Engineer: The target is a YdhG-like domain-containing protein. Its site combines loop aromatics, a partly hydrophobic strand surface and nearby lysines. How does a nanobody cover the greasy parts while satisfying the polar groups?

Target sequence: MEVFEEYLAGIDHPEHRARMEEVLGWVAETFPNLTPKIAWNQPMFTDHGTFIIGFSVAKNHLAVAPESAGIDRFSEEIVQAGYDHTKQLVRFRWDRPVDFSLLEKMIEFNIADKADCSTFWRK

Starting nanobody: EVQLVESGGGLVQPGRSLTLSCAASGFTISGYEMGWYRQAPGKQRELVAAIGDEYTDYADSVKGRFTISRDNAKNSIYLQMNSLRPEDTALYYCAAESFLDRDIKYWGQGTQVTVSS

Modelled complex:
């Protein structure tokens, strides 16, 4: 993804960079109708101008931001997958495999639930 | 070392205009959702306007009257307040919100706006 090239180059840790590149590429391939972009210096995907999913790197995890509604909807599945979360973020630890099935479900939920959303965030 | 410094507040008559400014130092605003909040006496602090890379947002009570703007080169945000009303009287704060965490990371000290005849 050309839009993410500069962002990925800024990730110093090679294994973290490779993992983020894998995740962003997977989202773009699996959901080709989402718009990939960098905003607030963070990679994200939007649909018709509304936020669907965003990502960031931390020392011990790749953070996934599905909005608080996404966290609430999938809180049991997040725990069952072995991840912890805040009210806003799911923490995909670097030392564990990525659960792409869970990621897919969160994105599908947001696409459907926000189909009529006309604002960047849920209200 | 990190600061948000508001200016431009004052006493004005109803129907008049003011421009608030917020200058940031010690960090760059381009990575944050920036916003103006206000707190009237005896009330909770409320969002007035927010500006991100992809949107602006306004409280319903100020839509059409207030305009938020950002100048990344000057590391500053502004609030143009037109058609001021007595209920706009408040202490106005600049804030920087961490985007994905949705937590306010930095607050300014506030600038007082008083709308009175």
């Amino acid at each position: 993804m050309e839009v993410f090239e500069e962002y990925l180059a800024g990730i110093d840790h090679p294994e973290h960079r490779a993992r983020m590149e894998e995740v962003l590429g997977w989202v773009a391939e699996t959901f080709p109708n989402l718009t990939p972009k960098i905003a607030w210096n963070q990679p994200m995907f939007t649909d018709h101008g509304t936020f669907i999913i965003g990502f960031s790197v931390a020392k011990n995890h790749l953070a996934v931001a599905p909005e608080s509604a996404g966290i609430d909807r999938f809180s049991e599945e997040i725990v069952q997958a072995g991840y912890d979360h805040t009210k806003q973020l799911v923490r995909f630890r670097w030392d564990r495999p990525v659960d792409f099935s869970l990621l897919e479900k969160m994105i599908e939920f947001n696409i459907a639930d926000k189909a009529d959303c006309s604002t960047f965030w849920r209200k | 070392e990190v600061q948000l410094v508001e200016s431009g507040g004052g006493l004005v008559q109803p129907g008049r205009s003011l421009t608030l400014s917020c200058a940031a130092s010690g960090f760059t605003i381009s990575g944050y959702e920036m916003g103006w909040y206000r707190q009237a006496p005896g009330k909770q602090r409320e969002l007035v306007a927010a500006i991100g890379d992809e949107y602006t947002d306004y409280a319903d009570s100020v839509k059409g009257r207030f305009t938020i703007s950002r100048d990344n080169a000057k590391n500053s945000i502004y609030l143009q307040m037109n058609s001021l009303r007595p209920e706009d009287t408040a202490l106005y704060y600049c804030a920087a919100e961490s985007f994905l965490d949705r937590d306010i990371k930095y607050w300014g000290q506030g600038t007082q706006v008083t709308v009175s005849s």

Analyst: Every structure and outcome here is a model's prediction, not an experimental result. At the start, the binder's CDR1 and CDR2 loops meet target Trp40, while CDR3 lies across the strands and reaches target Trp121.

Engineer: Characterise the effect of S30T on binding.

Analyst: Favourable: predicted binding improves, and this variant becomes the current lead. Threonine adds a methyl group in CDR1, but like serine it only grazes target Trp40 and Asn41, so the contacts don't explain the gain.

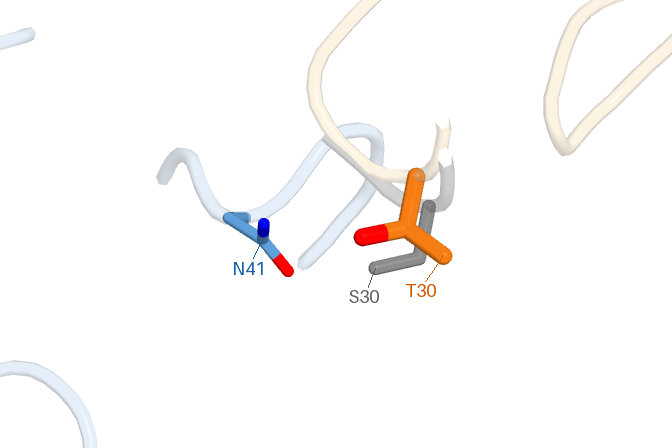
S30T beside target Asn41, with the old side chain gray, the new one orange and target residues blue. These views use one predicted model apiece and draw its polar contacts as dashes; the discussion ignores those that don't recur across predictions.

Engineer: If E54D were built, would it beat the current lead?

Analyst: Probably not; it is predicted to fall far short. In CDR2, Glu54 forms a salt bridge with target Lys37 and rests against Ala39, Trp40 and Phe120. Aspartate keeps the charge with less reach, which may matter in this background, but there is no reliable structure to check.

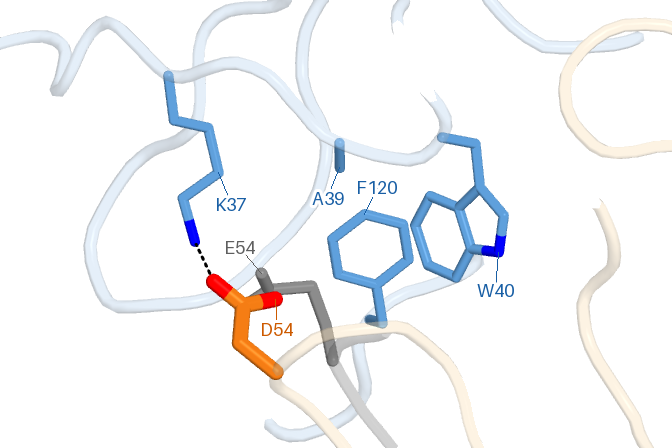
E54D with target Lys37, Ala39, Trp40 and Phe120.

Engineer: Which way does G31E+R102L shift affinity?

Analyst: Sharply downward, by prediction. Gly31 in CDR1 skims target Trp40 and Asn41, while Arg102 in CDR3 lies against target Gln88 and Trp121. The variant cannot be placed with confidence, and neither mutation can be blamed alone.

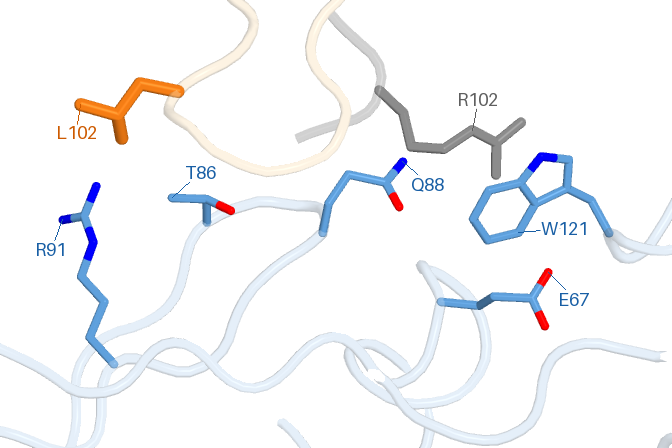
R102L, overlaid on the earlier design's pose, near target Gln88 and Trp121.

Engineer: Would Y55F+L100P be a step backward or forward?

Analyst: A large predicted step forward, making it the current lead. In CDR2, Phe55 keeps tyrosine's packing with target Trp40 and Phe120 but gives up Trp121. Binder Glu33 now hydrogen-bonds to that tryptophan and touches Trp40, while binder Asp53 and Glu54 lose some packing.

In CDR3, Leu100 meets target Phe55, Ser56 and Ala65, whereas proline meets Ser56 and Leu89, and binder Phe99 gains target Gly54. Proline's constrained backbone may help seat that neighbouring ring, though the two mutations' effects aren't separated.

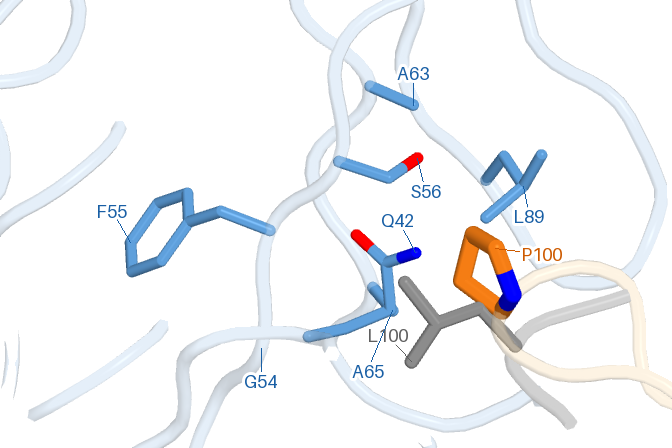
L100P among target Phe55, Ser56, Ala65 and Leu89.

Engineer: Following F55W+R102M, how does the binder compare with the current lead?

Analyst: It is expected to bind far worse, and its placement is uncertain. Tryptophan may be too bulky where binder Phe55 meets target Trp40 and Phe120, and methionine removes the charge beside target Gln88 and Trp121. Either could be responsible.

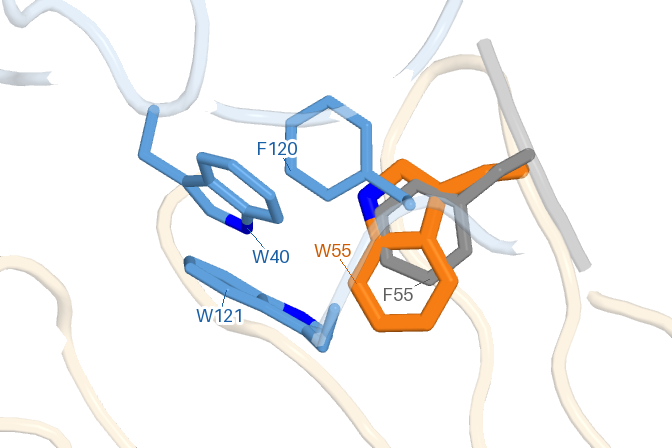
F55W with target Trp40, Phe120 and Trp121.

Engineer: Is F55D+R102L a stronger binder or a weaker one?

Analyst: A weaker one, as modelled. Binder Asp55 keeps target Trp40 and hydrogen-bonds to Trp121 but loses Phe120, while binder Leu102 hardly reaches target Gln88. CDR1 also rearranges: Tyr32 loses its backbone hydrogen bond to target Trp40, and Glu33 switches its bond from target Trp121 to Trp40. New CDR2 packing against Trp40 apparently doesn't compensate.

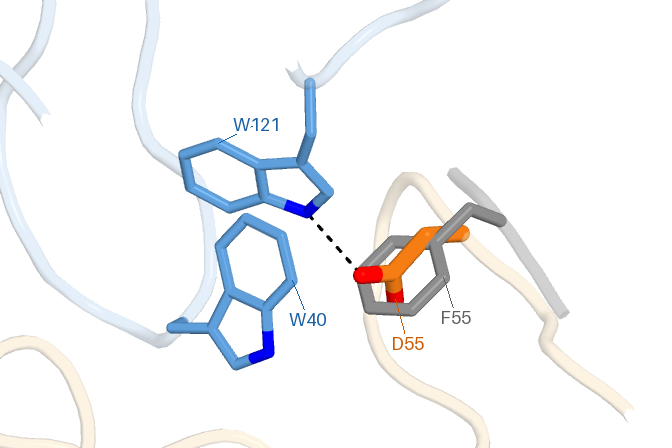
F55D near target Trp40 and Trp121, with the old binder overlaid on the new pose.

Engineer: What is the effect of F99H+P100M?

Analyst: Very unfavourable: predicted binding suffers badly. Binder Phe99 nestles among target Trp40, Gln42, Met44, Phe51, Gly54, Ala65 and Trp121. The smaller, more polar histidine retains only Trp40, Gln42 and Trp121. Binder Met100 picks up some strand contacts, but the pair probably sacrifices both hydrophobic burial and loop rigidity.

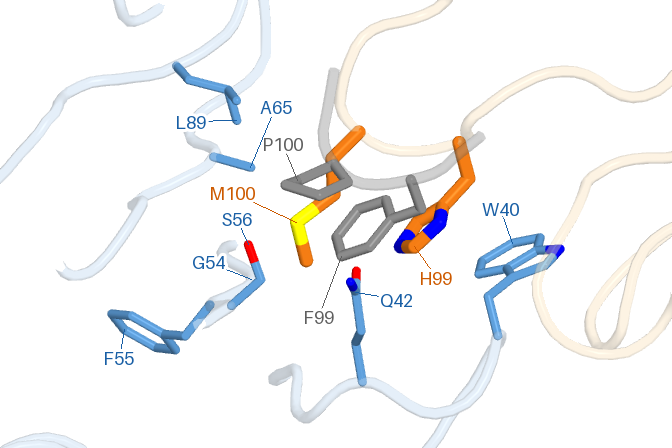
F99H+P100M with target Trp40, Gln42, Gly54 and Ala65.

Engineer: Would a P100T variant outperform the current lead?

Analyst: Probably not; it is computed to trail by a wide margin. Threonine keeps target Leu89 but loses Ser56, and binder Phe99 loses target Gly54 and Ala65. This single mutation supports the inference that proline helps position its neighbour.

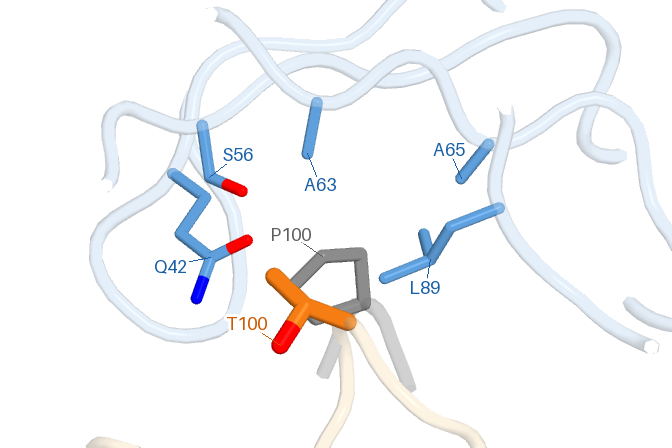
P100T with target Ser56, Ala65 and Leu89.

Engineer: Predict the direction of affinity for G31F+E33A.

Analyst: Downward; predicted affinity drops steeply. In CDR1, Phe31 gains contact with target Asn41, and Ala33 still touches target Trp40 but cannot accept the hydrogen bond from Trp121. Losing that bond is a plausible cause, although the added ring could also contribute.

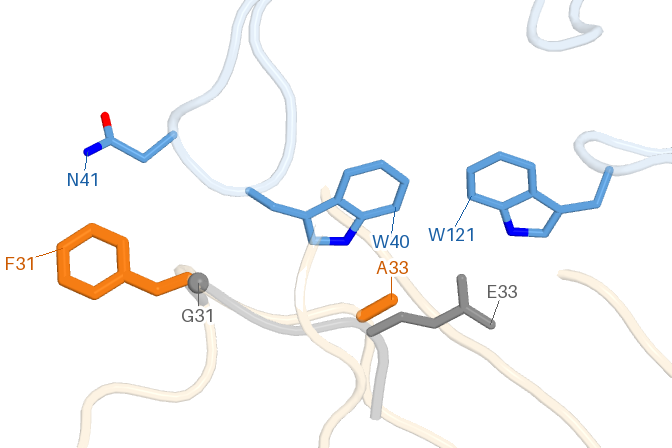
G31F+E33A with target Trp40, Asn41 and Trp121.

Engineer: Does G31R+E54D move the binder backward or forward?

Analyst: Forward in predicted binding, and it becomes the current lead. Binder Arg31 settles against target Asn41, which glycine only brushes, and binder Asp54 keeps the salt bridge to target Lys37. E54D fares badly alone in the earlier background, so context seems to matter. Arginine may outweigh its cost, or glutamate's length may count for less once its packing with target Trp40 and Phe120 is gone.

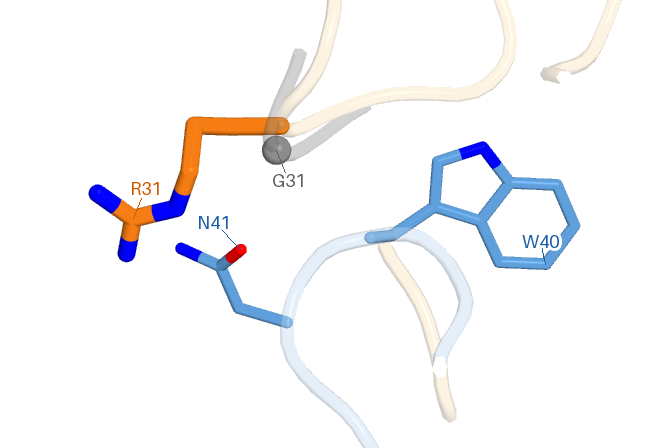
G31R beside target Trp40 and Asn41.

Engineer: With R102L alone, how does binding compare?

Analyst: It is modelled as far worse. Leucine touches target Gln88 and Trp121 just as arginine does, so the contacts offer no explanation. Arginine's charge or length may supply something that a short hydrophobic side chain cannot.

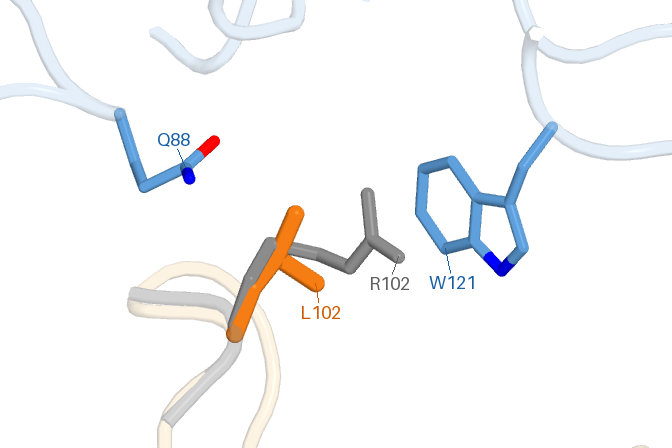
R102L with target Gln88 and Trp121.

Engineer: Which describes Y32W better, stronger or weaker?

Analyst: Much weaker, by prediction. This CDR1 position keeps its hydrogen bond to target Trp40, which runs through the backbone. Elsewhere, binder Asp57 loses a salt bridge to target Lys123, suggesting that the larger ring disturbs how the binder sits.

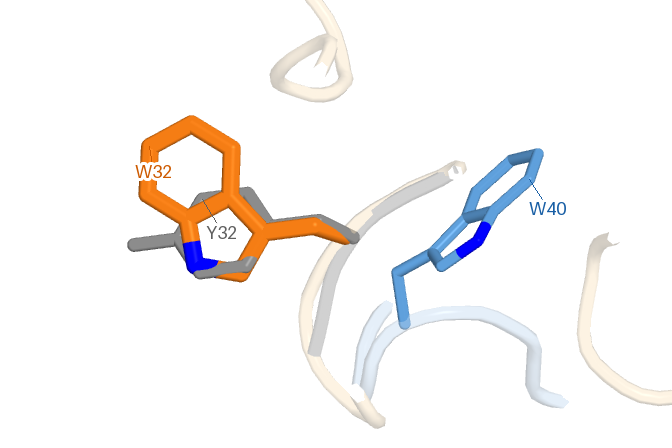
Y32W beside target Trp40.

Engineer: How would you characterise F55S+R102V?

Analyst: Strongly unfavourable for predicted binding. Serine removes the ring facing target Trp40 and Phe120, and valine replaces the long, charged chain beside target Gln88 and Trp121. Lost packing is a reasonable guess, but no dependable structure emerges.

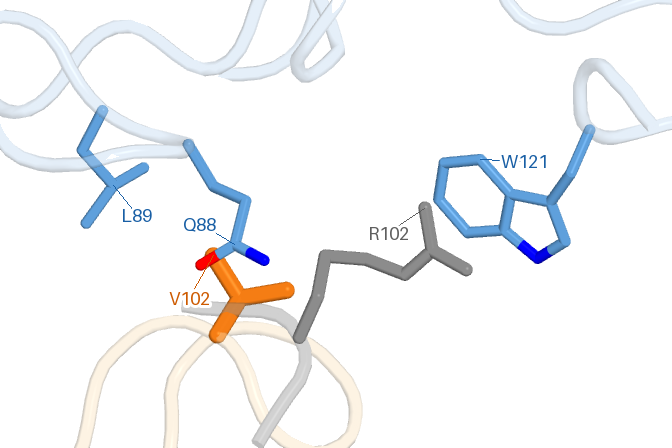
R102V with target Gln88, Leu89 and Trp121.

Engineer: Assuming R31G+P100L were made, would it beat the current lead?

Analyst: Probably not; it is expected to fall far behind. It removes the arginine touching target Asn41 and the proline touching target Ser56 and Leu89. The binding geometry is unresolved, though the result fits a preference for proline.

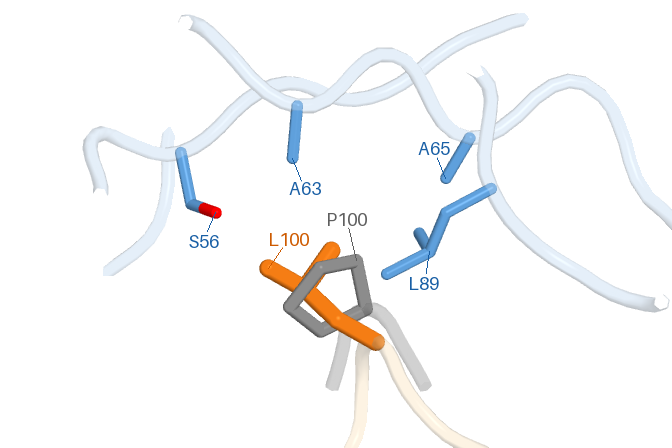
P100L with target Ser56, Ala63, Ala65 and Leu89.

Engineer: Where does P100W send affinity?

Analyst: Far downward, as computed. Tryptophan offers much more surface than proline does beside target Ser56 and Leu89, but it frees the backbone and may crowd the strands. Without a trustworthy placement, that remains an inference.

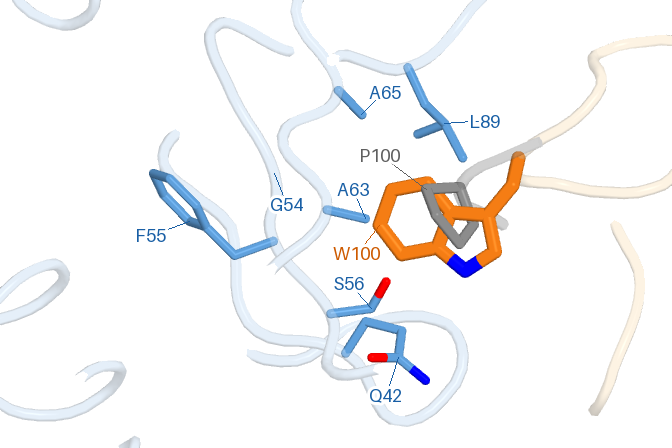
P100W among target Gln42, Ser56, Ala65 and Leu89.

Engineer: Is E33H+P100Y a setback or an advance?

Analyst: A large setback in predicted binding. Histidine replaces the carboxylate bonded to target Trp121, and tyrosine puts a bulky ring in proline's place by the strands. Either might disrupt the fit; the modelled complex is too uncertain to say which.

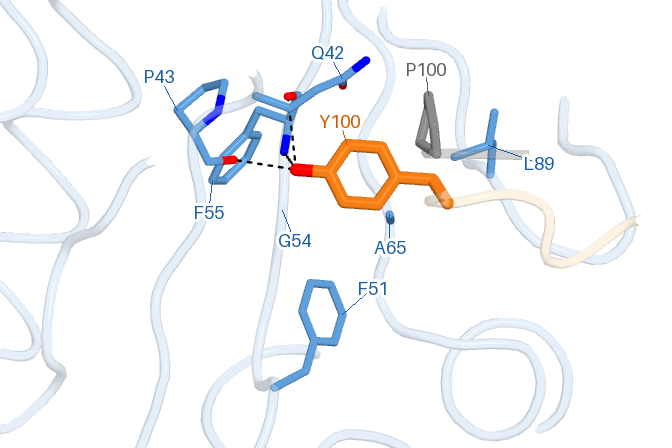
P100Y among target Gln42, Phe51, Ala65 and Leu89.

Engineer: After D54Q+P100M, how does the binder compare?

Analyst: It is predicted to bind far worse. Binder Gln54 trades the salt bridge with target Lys37 for a hydrogen bond and adds packing with Ala39, Trp40 and Phe120. Binder Met100 spreads over target Gly54, Phe55, Ser56, Ala65 and Leu89. However, binder Phe99 loses target Gly54, and binder Glu33 stops packing against target Trp40. The added contacts may displace more useful ones.

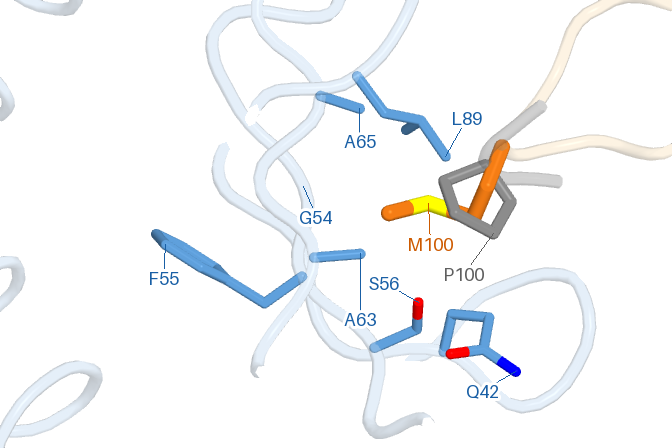
P100M with target Gly54, Phe55, Ser56, Ala65 and Leu89.

Engineer: Is D57E stronger or weaker than the current lead?

Analyst: Neither; predicted binding is about equal, so the current lead stays. In CDR2, Asp57 pairs with target Lys123, whereas glutamate merely brushes target Thr119, Phe120 and Trp121. That salt bridge seems dispensable, so its loss probably doesn't explain the Y32W result by itself.

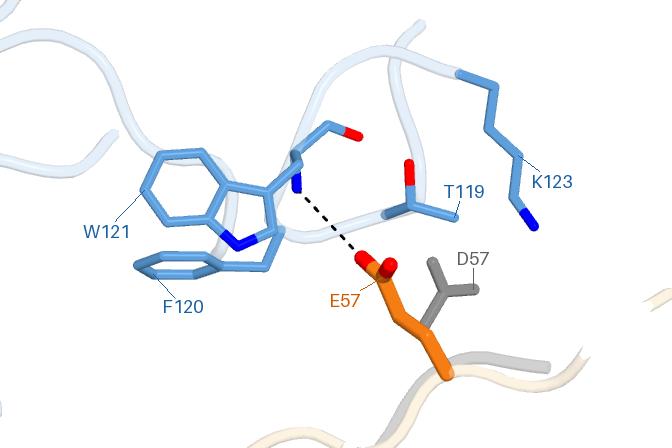
D57E with target Thr119, Phe120, Trp121 and Lys123.

Engineer: Which variant ranks highest overall?

Analyst: The one carrying S30T+G31R+E54D+Y55F+L100P. It is predicted to bind far better than the start, with a confidently modelled interface.

Its sequence: EVQLVESGGGLVQPGRSLTLSCAASGFTITRYEMGWYRQAPGKQRELVAAIGDDFTDYADSVKGRFTISRDNAKNSIYLQMNSLRPEDTALYYCAAESFPDRDIKYWGQGTQVTVSS

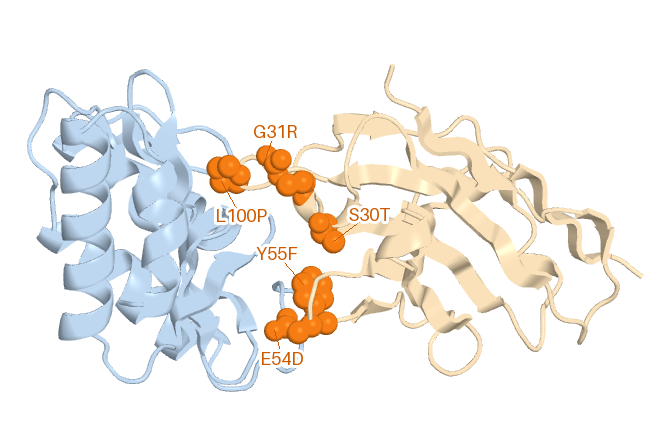
The whole final complex, with the target pale blue, the binder pale orange and side chains that differ from the start as orange spheres.

Engineer: What does this target want from a binder?

Analyst: The predictions favour an aromatic core with well-placed polar partners. Binder Phe99 spans the strand surface and target Trp40 and Trp121, probably positioned by Pro100. Binder Phe55 covers target Trp40 and Phe120. In CDR1, Glu33 accepts a hydrogen bond from target Trp121, and the Tyr32 backbone bonds to target Trp40.

Around that core, they favour binder Arg102 beside target Gln88 and Trp121, an acid at binder position 54 facing target Lys37, and Arg31, in combination with Asp54, against target Asn41. Binder Thr30 helps for unclear reasons, and position 57 accepts either acid.

They argue against replacing Pro100, enlarging Tyr32 to tryptophan or making Arg102 hydrophobic. Moving away from binder Glu33, Phe55 or Phe99 also looks costly, though that evidence comes only from paired mutations. Extra contact is no guarantee of better predicted binding, especially when it unsettles Phe99.